The target is an HTH merR-type domain-containing protein from Actinomycetota.

Target sequence: MTAPRYVLARRPEMQLDVFARRCGLHPDMVRRLVALGLLACSRDAGGQPMFEPSALATVARIQRLRRGLGLNYAAIGLVLDLLDRIDELESASRRRRTSLWTSTS

Starting binder sequence: DSDLEEKLLKMLRKFKRMLERWEKIMDFFNRKLRRAKDDDDDGDGGDGEKKLRKAIKKYQKKFNKILMKLIKKILKLMKKIQEEEEEEDN

In silico complex, binder last:
């Protein structure tokens, strides 16, 4: 029983209580973020919410926007969508520039 | 892929820069709040801290209004781009 319990490292999902503790939030607040559509989760066989490690970064972004800018959760949702759109468009542009850069080396 | 898509990217970059600038301003305010609390250990500091917190809330509301106006402009431009793509497919 001393071996790592993590065999599926690419999907180390967390139960609600563990995830909430990692975020520093009450589990009810995590449930609220899911209900508001700001945070995605999956369900295990028993119907309990399960969260991927990437959801920690999403909560951290939500907390920064709330704390730093004082946005309500509806505005935070729009901001997150626009930030994702920027990343998508910049990634496409960077691929063109990266191709030119690597071919000049 | 057009002038509109380039305009959209410029507006999105402006939006991101505004968020980043506001975040730096709020970090500065939060540092001043921590100093105000430390300087006011003798009990008079509650007034200075309260004034600073009130000023921060006023600035947050103002910036939130400006941010939402920019978001609306961005969403309108995104809708226009979508409509042009649908027209070209017809």
């Amino acid at each position: 029983m001393t071996a790592p319990r993590y065999v599926l490292a690419r999907r180390p999902e967390m139960q609600l209580d563990v995830f909430a503790r990692r975020c520093g939030l009450h589990p009810d607040m995590v449930r609220r973020l899911v209900a508001l559509g700001l945070l995605a989760c999956s369900r295990d066989a028993g119907g309990q919410p399960m969260f991927e490690p990437s959801a920690l970064a999403t909560v951290a972004r939500i907390q920064r926007l709330r704390r730093g800018l004082g946005l309500n959760y509806a505005a935070i949702g729009l901001v997150l969508d626009l930030l994702d759109r920027i990343d998508e468009l910049e990634s496409a542009s960077r691929r063109r520039r990266t191709s030119l850069w690597t071919s000049t080396s | 892929d057009s002038d509109l898509e380039e305009k959209l990217l410029k507006m999105l970059r402006k939006f991101k820069r505004m968020l980043e600038r506001w975040e730096k301003i709020m970090d500065f305010f939060n540092r001043k709040l921590r100093r105000a609390k430390d300087d006011d250990d003798d009990g008079d500091g509650g007034d200075g801290e309260k004034k600073l917190r009130k000023a921060i809330k006023k600035y947050q509301k103002k910036f939130n209004k400006i941010l939402m106006k920019l978001i609306k402009k961005i969403l309108k431009l995104m809708k226009k781009i979508q409509e042009e793509e649908e027209e070209e497919d017809n």

All structures and effects described here come from comparing computed models of the complex, and none is an experimental measurement.

What happens when the binder's glutamate 23 is swapped to leucine? Predicted affinity rises, and this variant becomes the best design so far. Glu23 forms a salt bridge with the target's Arg64, whereas leucine rests against both Arg64 and Leu65. Covering leucine and the nonpolar stem of arginine probably repays the lost charge pair.

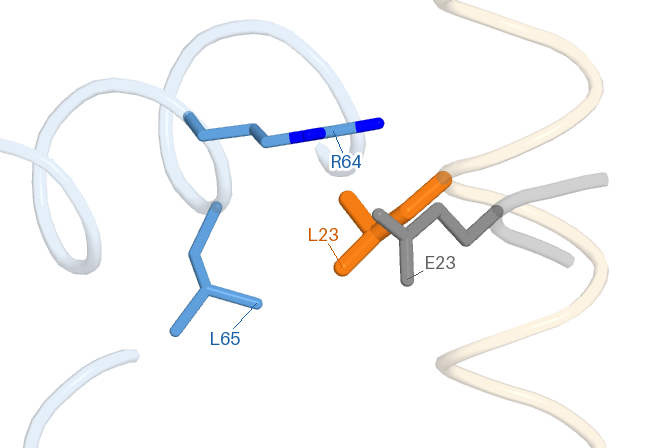
Glutamate 23 to leucine beside the target's Arg64 and Leu65, with the old side chain gray, the new one orange and target residues blue. The close-ups each come from a single predicted structure, whose polar contacts are dashed; the text counts only contacts that most of the models share.

How does the binder fare with glutamate 5 to asparagine, leucine 12 to tyrosine, phenylalanine 15 to tryptophan and methionine 78 to isoleucine? Computed binding drops sharply, and the model finds no reliable placement for the binder. Its Leu12 and Phe15 normally cover the target's Val79, Leu82, Leu83, Arg85 and Ile86. Larger rings may crowd that surface, though no swap can be singled out.

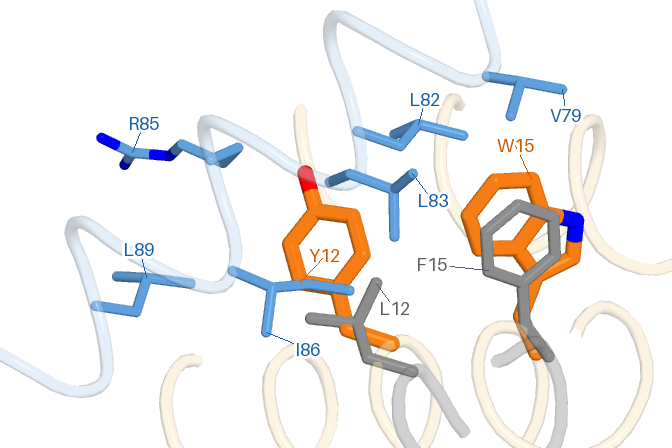
Leucine 12 to tyrosine and phenylalanine 15 to tryptophan, with the target's Val79, Leu82, Leu83 and Ile86.

What about lysine 16 to alanine, leucine 19 to valine, leucine 23 to glycine and lysine 24 to alanine? The calculation strongly disfavors the set and leaves the binding arrangement uncertain. Every side chain shrinks, plausibly stripping cover from the target's Arg64, Leu65, Leu69, Leu83 and Ile86. Glycine may also loosen the binder's first helix.

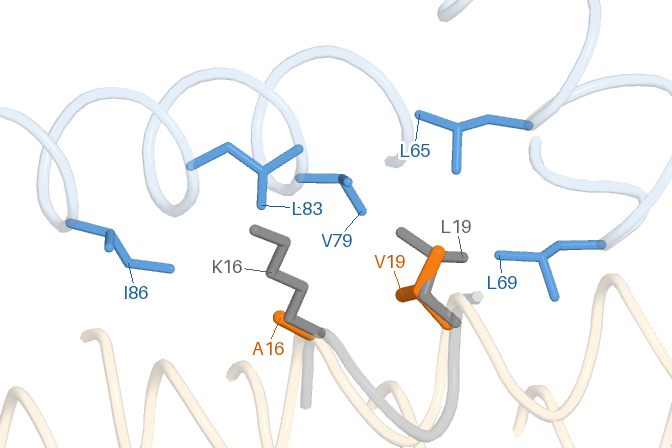
Leucine 19 to valine and lysine 16 to alanine, with the target's Leu65, Leu69, Leu83 and Ile86.

What does isoleucine 74 to lysine do? This lone swap is predicted to weaken binding greatly, and no dependable complex emerges. Ile74, in the binder's second helix, lies against the target's Leu82. A charge is probably costly in such an oily setting.

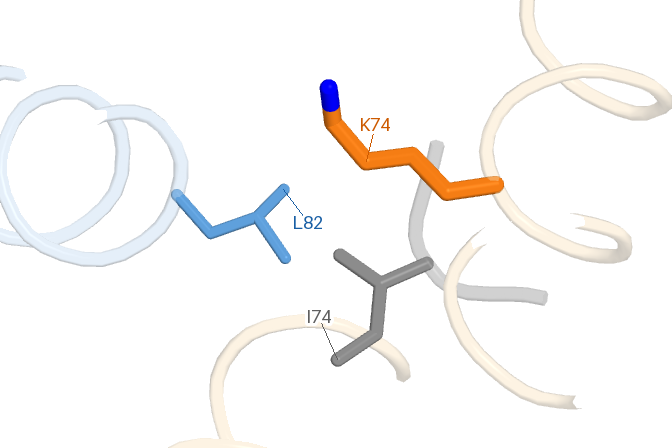
Isoleucine 74 to lysine near the target's Leu82.

How does aspartate 27 to tryptophan compare? Predicted affinity is about unchanged, so the swap is not kept. Aspartate only grazes the target's Arg64, and tryptophan finds no lasting partner. The binder's Ile71 and Leu75 pick up contact with the target's Leu78, without evident benefit.

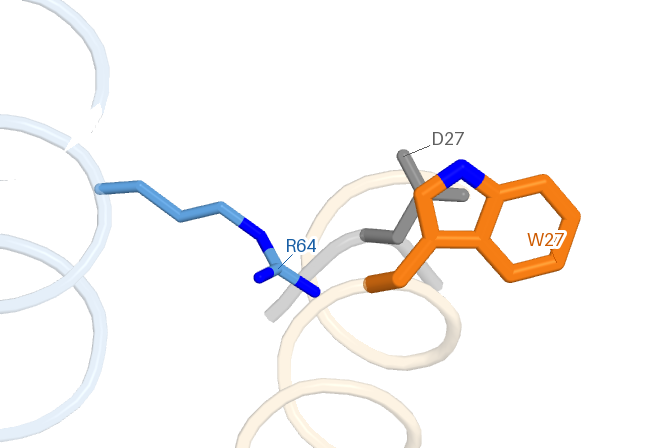
Aspartate 27 to tryptophan near the target's Arg64.

What follows from leucine 8 to glutamate, asparagine 64 to serine, leucine 67 to serine and isoleucine 71 to tyrosine? Computed binding goes down steeply. Glu8 gains a salt bridge with the target's Arg85, and Tyr71 reaches the target's Leu78 as well as Leu82. However, the serines give up a hydrogen bond to the backbone of the target's Leu69 and nonpolar contacts with its Leu69 and Leu71. The binder's Trp22 also loses its hydrogen bond to the target's Gly68. Releasing this target loop may outweigh the gains.

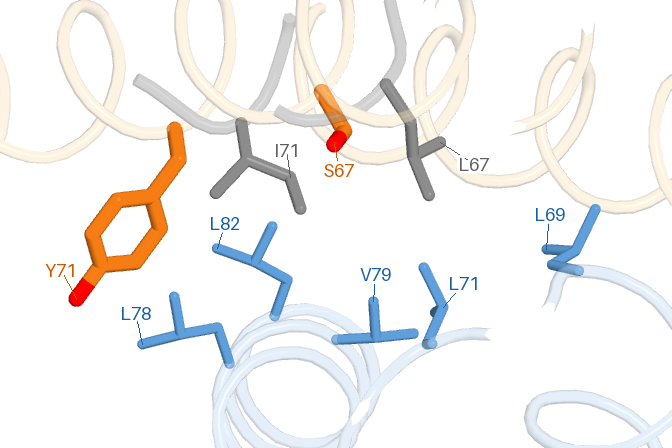
Isoleucine 71 to tyrosine and leucine 67 to serine, with the target's Leu69, Leu71, Leu78 and Leu82.

What is the effect of lysine 16 to tyrosine, leucine 19 to valine, leucine 23 to tryptophan and asparagine 64 to phenylalanine? Predicted affinity falls a long way, with no trustworthy docking. The new rings may not fit, valine may fall short of the target's Leu65, Leu69 and Leu83, and phenylalanine cannot make asparagine's hydrogen bond to the target's loop. Their separate shares are unknown.

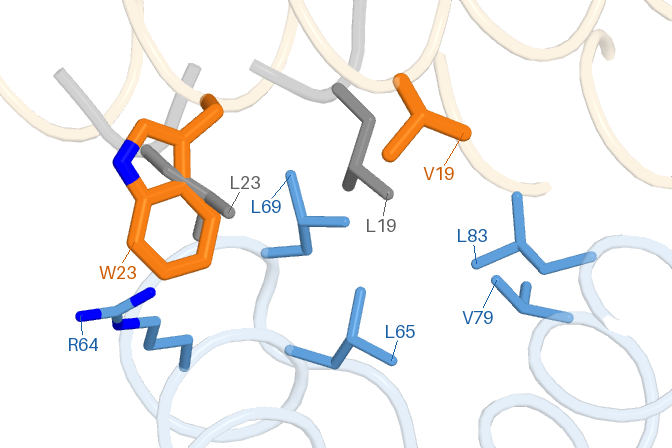
Leucine 23 to tryptophan and leucine 19 to valine, with the target's Arg64, Leu65, Leu69 and Leu83.

Does arginine 13 to lysine make a difference? It is predicted to strengthen binding, and it joins Leu23 in the best design so far. In the preceding design Arg13 has no consistent partner, while lysine lies against the target's Glu90 and forms a salt bridge. The charge is the same, so the gain likely reflects better placement. The binder's Ile71 and Leu75 also meet the target's Leu78.

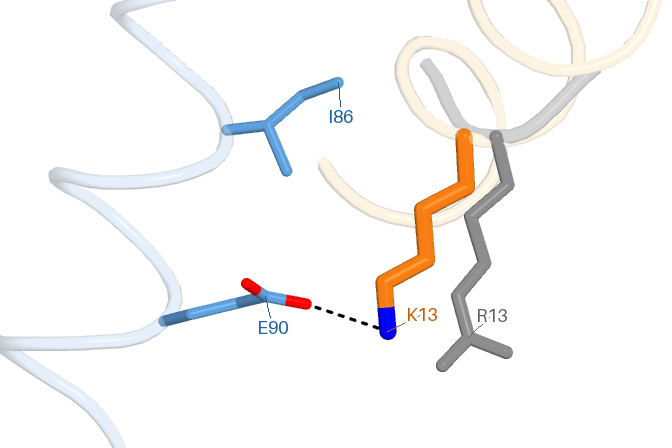
Arginine 13 to lysine, with the target's Ile86 and Glu90.

What comes of leucine 19 to isoleucine, leucine 23 to alanine, lysine 24 to glutamate and phenylalanine 63 to glutamate? The variant is heavily disfavored by the calculation. The binder's positions 19, 23 and 63 lose most of their hold on the target's Arg64, Leu65, Gly68, Leu69 and Leu83. The binder shifts, and its Leu8 and Leu9 leave the target's Leu89. New contacts elsewhere apparently cannot replace this nonpolar fit.

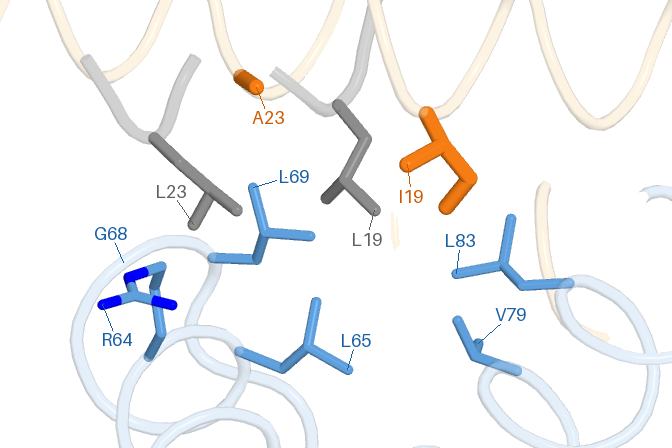
Leucine 19 to isoleucine and leucine 23 to alanine, with the target's Arg64, Leu65, Leu69 and Leu83.

What does glutamine 60 to arginine change? Computed binding stays about level, and glutamine remains. The side chain's hydrogen bond moves from the backbone of the target's Gly68 to that of its Arg67. Arginine keeps touching the target's Leu69 and adds Gly70, in what looks like an even trade.

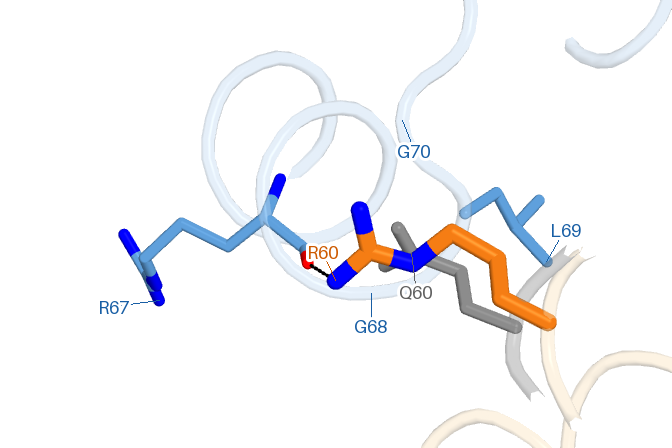
Glutamine 60 to arginine beside the target's Arg67, Gly68, Leu69 and Gly70.

And glutamate 87 to alanine? The calculation is essentially indifferent, and the swap is set aside. Neither side chain, near the binder's C-terminus, makes sustained contact with the target.

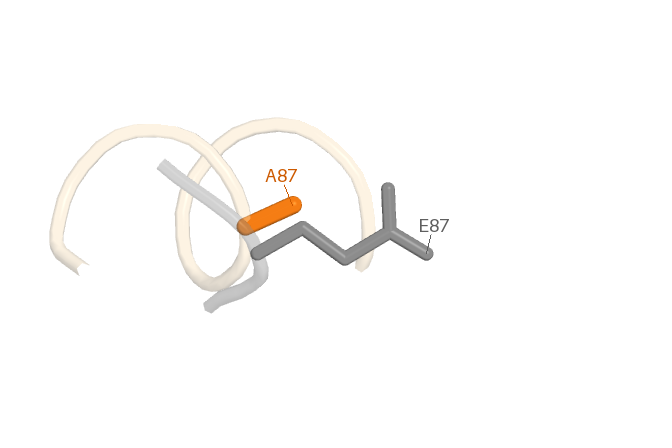
Glutamate 87 to alanine, with no target residue close enough to draw.

How does phenylalanine 15 to methionine perform? Predicted affinity holds roughly steady, so phenylalanine stays. Methionine loses the target's Val79 but keeps its Leu82 and Leu83, while the binder's Met78 gains contact with that same Leu82. A flexible nonpolar chain seems able to stand in for the ring.

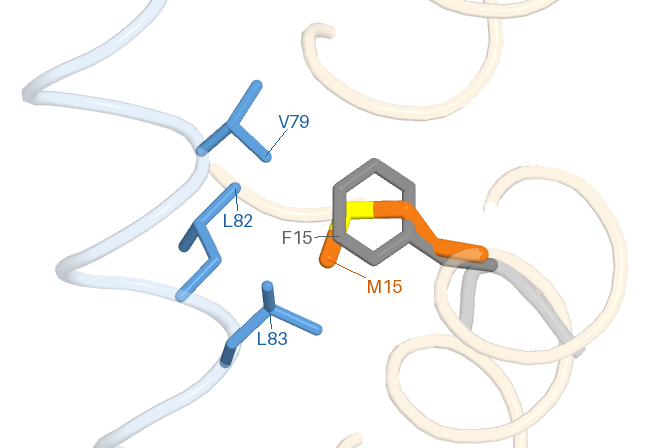
Phenylalanine 15 to methionine, with the target's Val79, Leu82 and Leu83.

What happens with leucine 9 to glutamine? Computed binding goes down. Leucine sits against the target's Ile86, Leu89 and Glu90, whereas glutamine merely brushes Leu89. The salt bridge to that Glu90 also passes from the binder's Lys13 to its Lys16. A polar amide appears to be poor cover for this end of the target's helix.

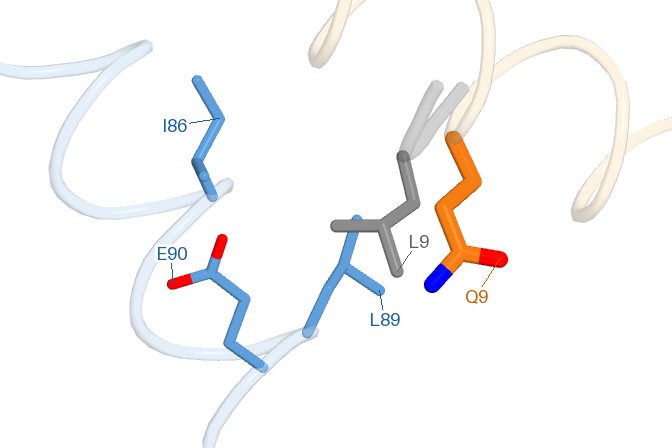
Leucine 9 to glutamine, with the target's Ile86, Leu89 and Glu90.

What about glutamate 20 to isoleucine? The swap is predicted to weaken binding. Glutamate forms a salt bridge with the target's Arg64, and isoleucine has no stable partner. Unlike at binder position 23, no nonpolar contact replaces the charge pair, which probably explains the difference.

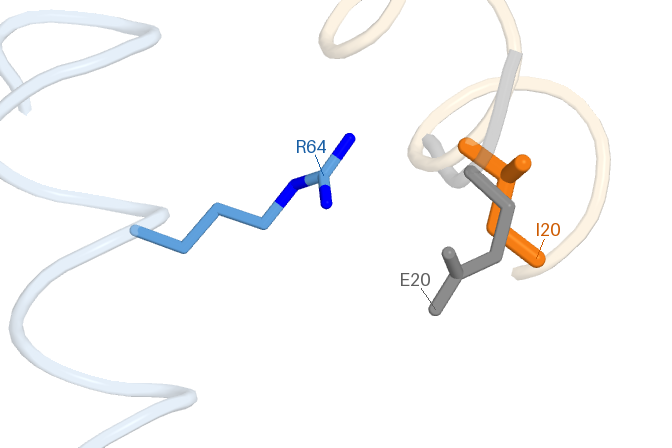
Glutamate 20 to isoleucine near the target's Arg64.

What does leucine 12 to valine do? Predicted affinity falls sharply. Leucine spans the target's Leu82, Arg85 and Ile86, but the shorter valine reaches only Ile86. The binder's Leu9 loses contacts too, and its Lys13 yields the salt bridge to Lys16. Being nonpolar is apparently not enough here, since reach and shape also count.

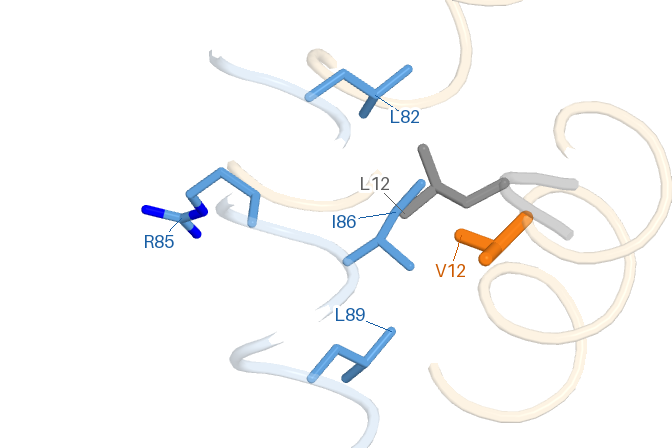
Leucine 12 to valine, with the target's Leu82, Arg85, Ile86 and Leu89.

How do leucine 19 to methionine, asparagine 30 to aspartate, glutamine 60 to aspartate and methionine 78 to aspartate fare together? Computed binding drops greatly, and the binder's position becomes uncertain. Aspartate 60 cannot donate glutamine's hydrogen bond to the target's Gly68, and aspartate 78 would put a charge near the target's Leu82. Either could contribute, as could replacing the binder's well-embedded Leu19.

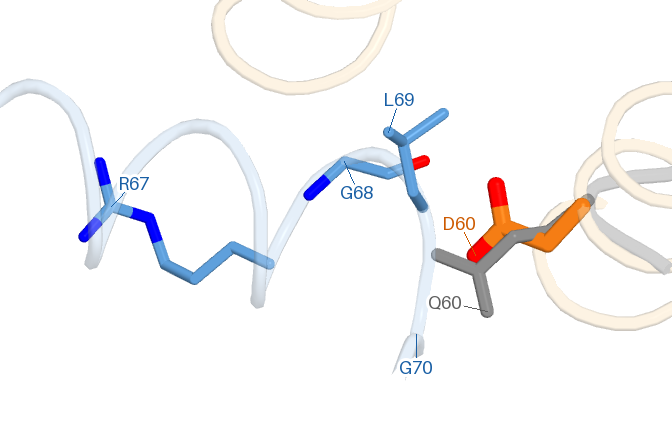
Glutamine 60 to aspartate, laid onto the earlier design's pose, with the target's Arg67, Gly68, Leu69 and Gly70.

What results from aspartate 27 to glutamate, asparagine 30 to leucine, glutamine 60 to arginine and methionine 78 to glutamine? The set is favored by the calculation and is carried forward. Glu27 keeps the salt bridge that Asp27 makes with the target's Arg64 in the best design so far, and also lies along that arginine. Arg60 hydrogen-bonds to the backbones of the target's Arg67 and Gly68, which Leu30 lightly touches. Gln78, like methionine, only skims the target. Arg60 alone made little difference, so the gain probably involves the other swaps or the combination.

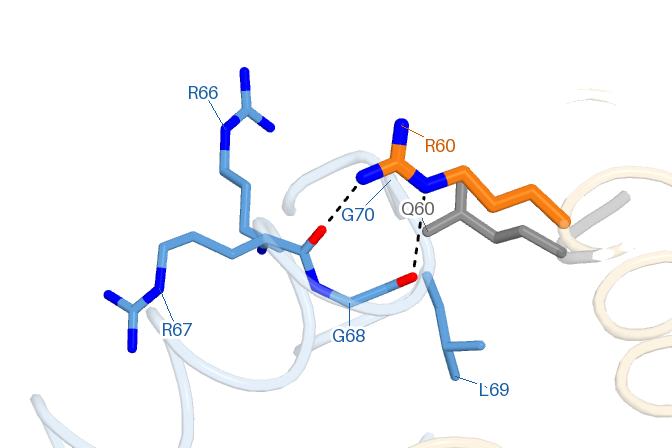
Glutamine 60 to arginine beside the target's Arg66, Arg67, Gly68, Leu69 and Gly70.

This variant is the best overall, with a confidently modelled interface and far stronger predicted binding than the start. It carries the new residues Lys13, Leu23, Glu27, Leu30, Arg60 and Gln78.

Final binder sequence: DSDLEEKLLKMLKKFKRMLERWLKIMEFFLRKLRRAKDDDDDGDGGDGEKKLRKAIKKYRKKFNKILMKLIKKILKLQKKIQEEEEEEDN

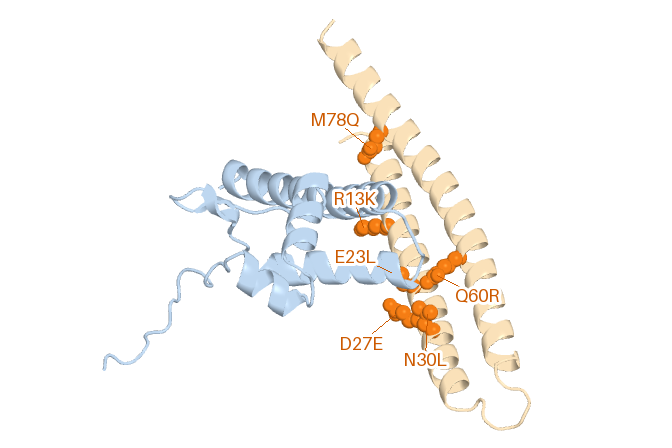
The whole final complex, with the target pale blue, the binder pale orange and side chains that differ from the start as orange spheres.

The predictions favor well-fitted nonpolar cover along the target's helix from Val79 to Leu89. In the binder, this means leucine at 9 and 12, phenylalanine or methionine at 15 and isoleucine at 74, supported by Leu8, Lys16 and Ile71. The binder's Leu19 and Leu23 cover the target's Leu65. Every variant replacing Leu19 is disfavored, though always alongside other swaps.

At the target's loop from Leu69 to Leu71, the favored design offers nonpolar Phe63 and Leu67, with Arg60 and Asn64 hydrogen-bonding to the target's backbone in and just before the loop. Charges suit the edges: binder Lys13 pairs with target Glu90, and binder Glu20 and Glu27 with target Arg64.

The models argue against shortening the binder's Leu12, putting a polar group at 9 or a charge at 74, and removing a salt bridge with nothing in its place. Less certainly, they discourage crowding the interface with larger rings or shrinking several contact residues at once.